# A nanobody against bacterial ribosomal protein bL27

The starting design is a 125-residue nanobody that sits against its target, the bacterial large ribosomal subunit protein bL27, using all three of its CDR loops.

Target sequence: MAHVKAGGSRASQHSQRAGKRLGVKIYGGEKVKNGMIIVRQRGAQFHAGIGTEVGKDFTLYSTADGIVNFKVKKGTQIIEVLPAVSNS

Starting design: DVQLVESGGGSVQAGGSLRLSCAASGKTSDIFTMGWFRQAPGKEREGVAAGWRFIGRTYYADSVKGRFTVSLDNAENTVYLQMNSLKPEDTALYYCAAATNIYRGVGSPENYLYWGQGTQVTVSS

In silico complex, binder last:
């Protein structure tokens, strides 16, 4: 079996969707896991911070497990994923 | 710190209009959401209307939709509430509030960090 996953059951998100809804999907103070989408946006209205990245279509997603936090730094809107408090 | 100062309250006959203003000062660059809450005697504080500064989204309580309009002037760090077709049930102390995060419960007072002192709106029959 090929290391590159020769199984044919992959579905492309691009081919299944037109006009996907924009907006905040995961809000401040909410838990998120690696790979989850936090914001769909048309441009870079929100920028990546610690534990997040922006894709080609400006979708901002988590690269870590934790708690979503929205902040402003020198006029720039940033989304970060912070470690969850384990005993609270 | 952020300071919020409301103005524009007063007394008006039913069917009338009032326009509330709330100016923010201090570290206003941290504010994501500004909005209006109200509290009538013997009732809990409720969300009325709010706007997100950087996403063109607004919130309205069902009881005020179509009658109230919230707007933000980001250059002046000011939020407005245009209140039309006022009813005696709109009588309350109206508060300006601001949040430094984007929370799902935009009409929930516990999500707002900064509050004004309130301005009284009284609508007589």
């Amino acid at each position: 079996m090929a290391h590159v996953k020769a199984g044919g059951s992959r579905a492309s998100q691009h081919s299944q969707r037109a006009g996907k809804r924009l907006g905040v999907k995961i809000y401040g103070g909410e838990k998120v896991k690696n790979g989850m989408i936090i914001v769909r946006q048309r441009g870079a209205q929100f920028h990546a911070g610690i534990g997040t990245e922006v894709g080609k279509d400006f979708t901002l997603y988590s690269t870590a497990d934790g708690i979503v936090n929205f902040k402003v730094k020198k006029g720039t809107q940033i989304i970060e994923v912070l470690p969850a408090v384990s005993n609270s | 710190d952020v300071q919020l100062v409301e103005s524009g309250g007063g007394s008006v006959q039913a069917g009338g209009s009032l326009r509330l203003s709330c100016a923010a000062s201090g570290k206003t660059s941290d504010i994501f959401t500004m909005g209006w809450f109200r509290q009538a005697p013997g009732k809990e504080r409720e969300g009325v209307a709010a706007g997100w500064r950087f996403i063109g989204r607004t919130y309205y309580a069902d009881s005020v939709k179509g009658r109230f309009t919230v707007s933000l002037d980001n250059a002046e760090n000011t939020v407005y509430l245009q209140m039309n077709s006022l009813k005696p049930e709109d009588t309350a102390l109206y508060y300006c509030a601001a949040a430094t995060n984007i929370y799902r419960g935009v009409g929930s007072p516990e999500n707002y960090l900064y509050w004004g002192q309130g301005t009284q709106v009284t609508v007589s029959s």

Every structure and binding effect described here is computed rather than measured. Numbering is sequential along each chain and follows no antibody scheme.

In CDR1, binder Phe32 rests on the target's strand residues Phe70, Lys71, Val72 and Gln77. In CDR2, Trp52, Phe54 and Ile55 meet target Tyr27, Gln77 and Phe46, respectively. CDR3, from Asn101 to Arg104, spans the surface between target Phe70 and Glu30. Each variant is built on, and compared with, the best design so far, called the parent.

## CDR2 and the surface around target Tyr27

Does I55G make the binder stick better? No, predicted binding is worse. Binder Ile55 lies against target Phe46, and glycine has no side chain to cover that ring. Lost hydrophobic contact may matter in this parent, although the variant has no reliable pose to confirm it.

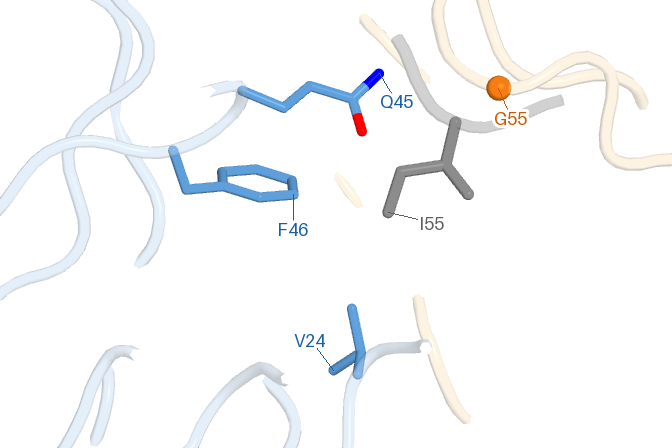
I55G is overlaid on the parent's pose, with the old residue in gray, the new in orange, and target Val24, Gln45 and Phe46 in blue. Dashes in these pictures mark polar contacts in a single prediction; the text goes by what most predictions agree on, which may be fewer bonds.

Which way does affinity move with F54N and R104V? Sharply downward, in the prediction. In the parent, Phe54 touches target Gln77 and hydrogen-bonds through its backbone to Gln45, while binder Arg104 lies on target Tyr27 and forms a salt bridge with Glu30. Asparagine gives up the ring and valine the charge. The variant cannot be placed with confidence, and either edit could be responsible.

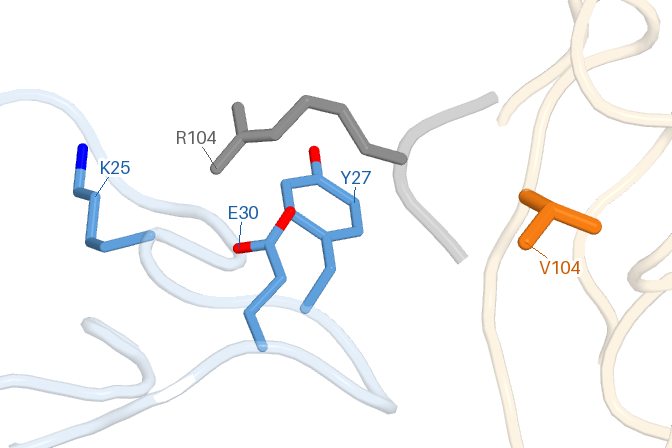
R104V is overlaid on the parent's pose beside target Lys25, Tyr27 and Glu30.

Is the variant with W52Y and R57F likely to gain or lose affinity? It is predicted to lose a great deal. Both CDR2 residues face target Tyr27, which Trp52 presses against and Arg57 only grazes. Tyrosine offers a smaller aromatic surface, and phenylalanine removes a positive charge. No dependable pose emerges, and the effects cannot be separated.

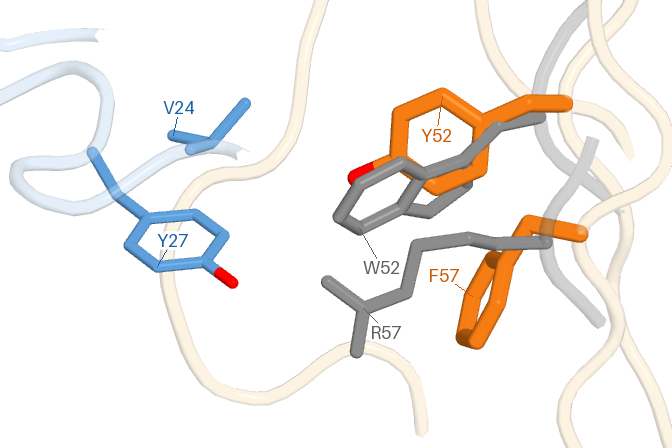
W52Y and R57F are superimposed on the parent's pose near target Val24 and Tyr27.

Does F54A strengthen binding? No, modelled binding weakens. Alanine could in principle keep the backbone hydrogen bond to target Gln45, but lacks the ring that meets Gln77. Although the variant's placement is uncertain, this suggests that the side chain of binder Phe54 contributes in its own right.

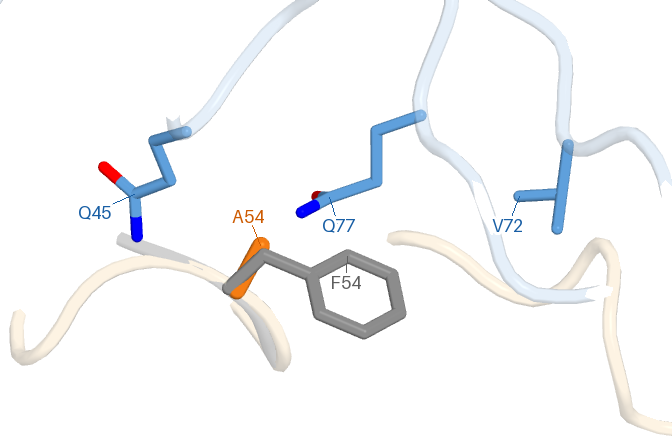
F54A is laid onto the parent's pose among target Gln45, Val72 and Gln77.

## The target's strands and the Glu30 salt bridge

Where do F32Y and F54W take affinity? Far lower, by computation. Binder Phe32 and Phe54 both touch target Gln77, and Phe32 also covers the strand from Phe70 to Val72. An added hydroxyl and a larger ring may crowd this shared surface, but there is no trustworthy pose to show it.

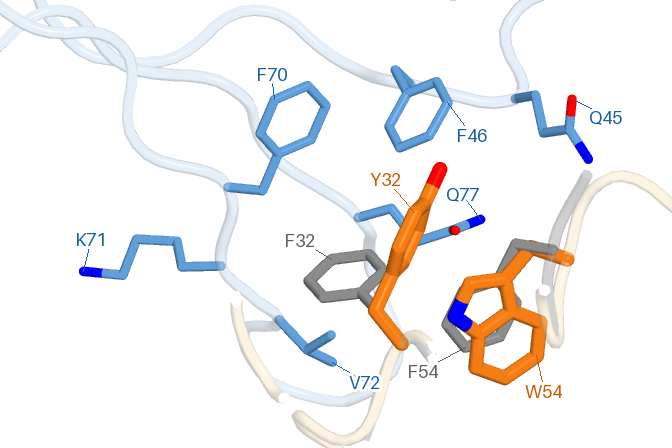
F32Y and F54W are overlaid on the parent's pose near target Gln45, Phe46, Phe70, Val72 and Gln77.

Should R104G gain or lose affinity? A large loss is expected, and the variant finds no clear placement. Glycine can neither lie along target Tyr27 nor pair with the carboxylate of Glu30, and it may loosen CDR3. Because this edit comes alone, it points directly to the value of the arginine.

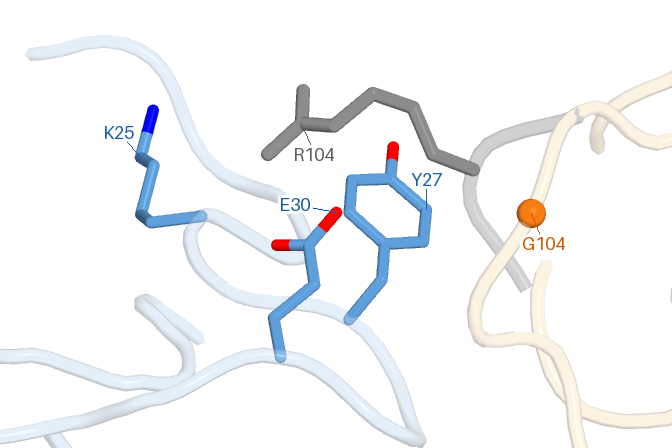
R104G is set on the parent's pose beside target Lys25, Tyr27 and Glu30.

Do F32L and L113V help the binder hold on? Yes, predicted binding improves greatly, and this variant becomes the parent. Leu32 meets the same target residues as phenylalanine: Phe70, Lys71, Val72 and Gln77. Nearby, binder Phe54 gains contact with target Val72 and loses its backbone hydrogen bond to Gln45.

A smaller, branched hydrophobic side chain may fit these strands more comfortably. Binder position 113, in CDR3, makes no lasting target contact before or after, but it could influence loop shape, so the credit belongs to the pair.

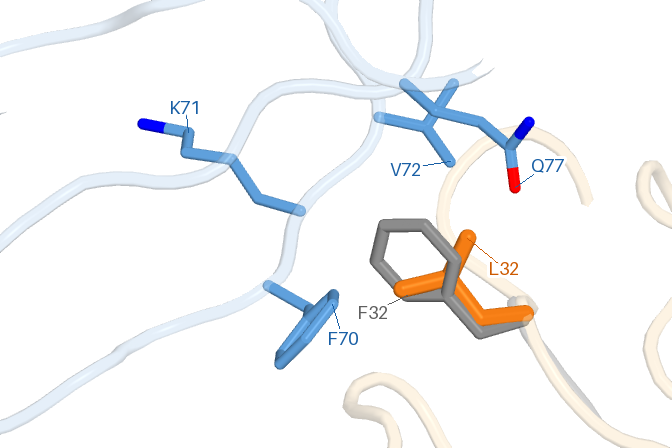
F32L is shown against target Phe70, Lys71, Val72 and Gln77, with the old binder laid onto the new pose.

In which direction do I55F and Y103R move affinity? Steeply down, as modelled. In the new parent, Ile55 touches target Gln45, Phe46 and Gln77, and binder Tyr103 lies over target Gly28. Phenylalanine may be too bulky for the first site, while arginine replaces a ring well suited to covering exposed backbone. Without a settled pose, both explanations remain open.

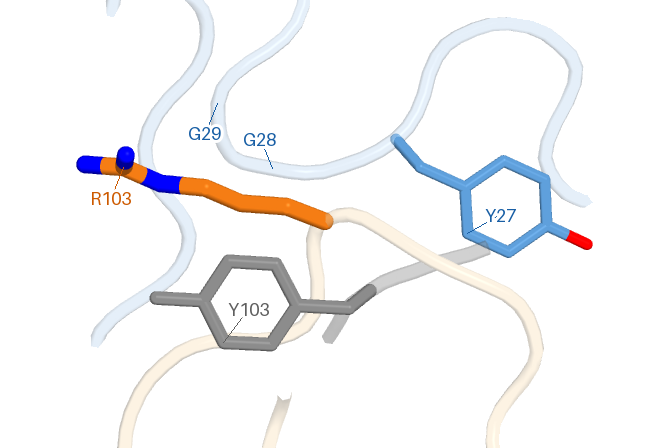
Y103R is overlaid on the parent's pose beside target Tyr27, Gly28 and Gly29.

## Between target Tyr27 and Phe70

Is a gain or a loss likely from F54Y with I102T? A heavy loss is predicted, with no reliable pose. Binder Ile102 nestles among target Tyr27, Phe46 and Phe70 and makes a backbone-to-backbone hydrogen bond with Gly28. Smaller, polar threonine probably suits those aromatic neighbours poorly. However, F54Y adds a hydroxyl near target Val72 and Gln77 and may share the blame.

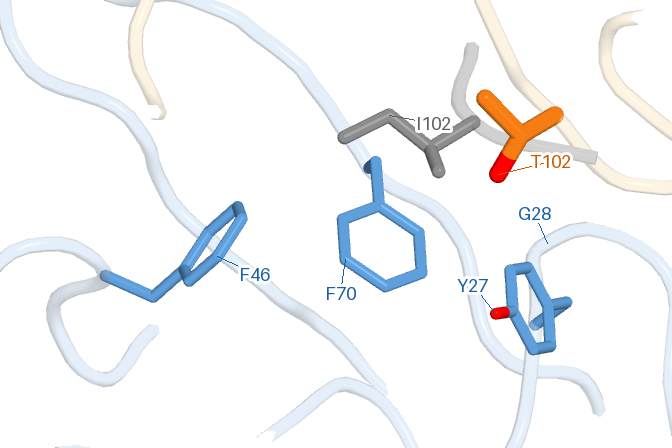
I102T is laid onto the parent's pose among target Tyr27, Gly28, Phe46 and Phe70.

Do W52M and T100W improve binding? No, computed binding is weaker. Binder Trp52 rests on target Val24 and Tyr27, whereas Met52 keeps no consistent contact. Binder Thr100 only brushes target Phe70, and the much larger Trp100 merely skims Phe70 and Lys71.

Elsewhere, hydrogen bonds form from binder Tyr59 to target Tyr27 and from the Phe54 backbone to target Gln45. Meanwhile, Leu32 leaves target Gln77 and Phe54 leaves target Val72. The new bonds apparently do not repay the lost packing.

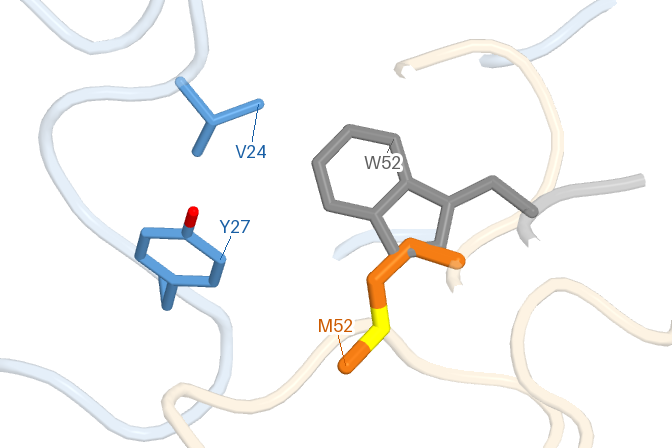
W52M is shown beside target Val24 and Tyr27.

How does affinity respond to N101Y? It is predicted to fall a long way. Binder Asn101 hydrogen-bonds to target Asn69 and to the backbone of Phe70, while also resting against Phe70. A short amide can both donate and accept at close range. Tyrosine is probably too long to reproduce that geometry, and the variant's position is unresolved.

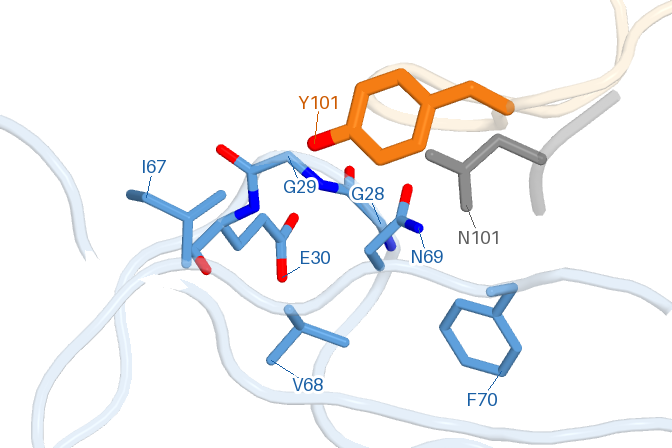
N101Y is superimposed on the parent's pose near target Gly28, Glu30, Asn69 and Phe70.

Is Y103W likely to add affinity or cost it? It is expected to cost affinity. Tryptophan lies on target Gly28 just as tyrosine does, so the larger ring finds no new partner. The contacts do not explain the decline.

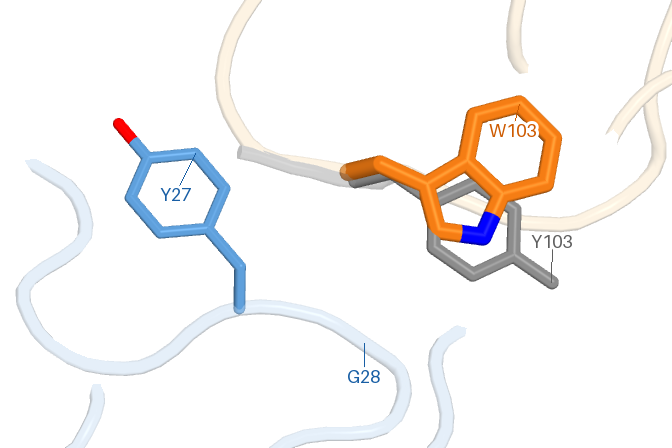
Y103W is shown next to target Tyr27 and Gly28.

Does the binder grip better with I55L and T100Q? No, its modelled grip is poorer. Leu55 keeps target Gln45 and Phe46 but loses Gln77, perhaps because its branch sits elsewhere. Binder Gln100, like threonine, only grazes target Phe70. The lost contact is the visible difference, but need not be the cause.

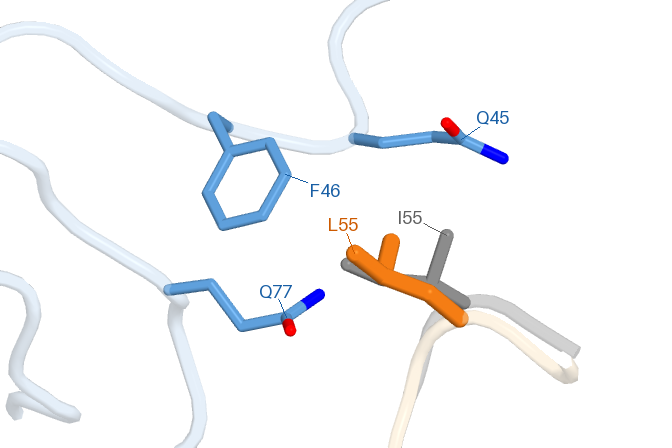
I55L is shown with target Gln45, Phe46 and Gln77.

Which way does R104W shift affinity? Strongly downward, in the prediction, leaving no dependable pose. The parent's Arg104 hydrogen-bonds to the backbone of target Lys25, besides meeting Tyr27 and Glu30. Tryptophan could cover a ring but cannot form a salt bridge. With the glycine and valine variants, this suggests that the site rewards arginine's charge and reach.

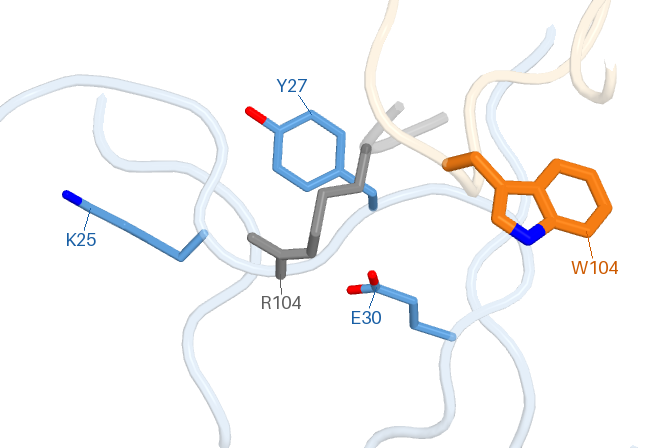
R104W is overlaid on the parent's pose beside target Lys25, Tyr27 and Glu30.

## CDR2 beside target Gln45 and Phe46

Should F54S with I55G raise or lower affinity? It is predicted to lower it greatly. Binder Phe54 covers target Val72 and Gln77, and Ile55 adjoins target Gln45, Phe46 and Gln77. Serine and glycine strip hydrophobic surface from this turn, and the variant cannot be placed reliably. This result alone does not apportion the loss.

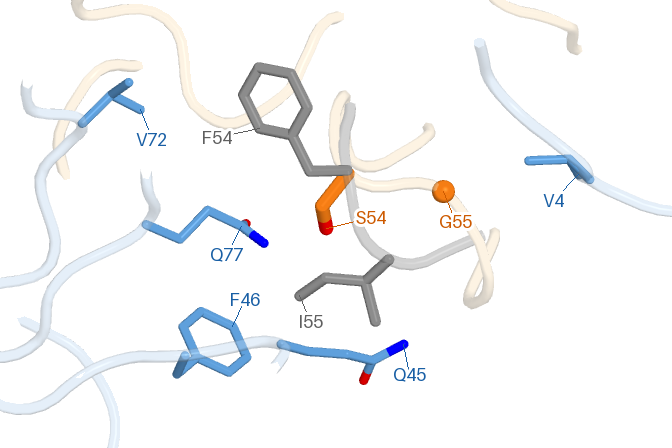
F54S and I55G are laid onto the parent's pose near target Gln45, Phe46, Val72 and Gln77.

Does I55G alone make the current parent stick better? Yes, predicted binding is far stronger, and the edit is kept. Gly55 gives up isoleucine's packing but hydrogen-bonds through its backbone to target Gln45, while binder Trp52 gains contact with target Phe46. Glycine may let the turn settle closer and make room for the tryptophan.

The same edit is unfavorable in the starting design, so its benefit appears to depend on F32L, L113V or both. The preceding variant differs from this one only by F54S, which implies that Phe54 is still needed beside the glycine.

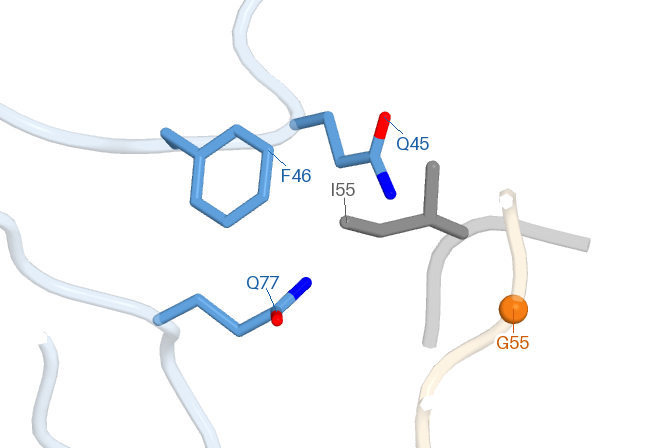
I55G is shown beside target Gln45, Phe46 and Gln77.

## The whole interface

The best design overall carries F32L, I55G and L113V. It is predicted to bind far better than the start, with a confidently modelled interface.

Final design: DVQLVESGGGSVQAGGSLRLSCAASGKTSDILTMGWFRQAPGKEREGVAAGWRFGGRTYYADSVKGRFTVSLDNAENTVYLQMNSLKPEDTALYYCAAATNIYRGVGSPENYVYWGQGTQVTVSS

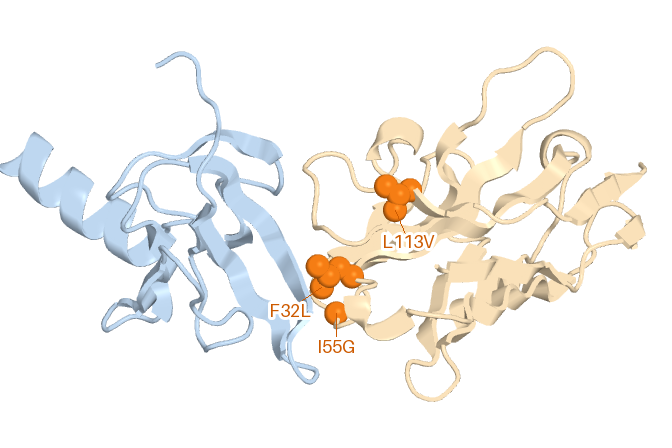
The final complex shows the target in pale blue and the binder in pale orange, with side chains that differ from the start as orange spheres.

The predictions favor a CDR3 with a short amide at 101 for target Asn69 and Phe70, a branched hydrophobic residue at 102 among the target's aromatic rings, tyrosine at 103 over target Gly28, and arginine at 104 reaching target Lys25, Tyr27 and Glu30. Against the target's strands they favor leucine at 32, tested only together with Val113. In CDR2 they favor tryptophan at 52, phenylalanine at 54 and, once Leu32 and Val113 are present, glycine at 55.

They disfavor removing the charge at 104, shrinking 54, or enlarging 101 or 103. Added aromatic bulk never helps in these variants, so this target seems to prefer a close fit, with each edit judged alongside the residues around it.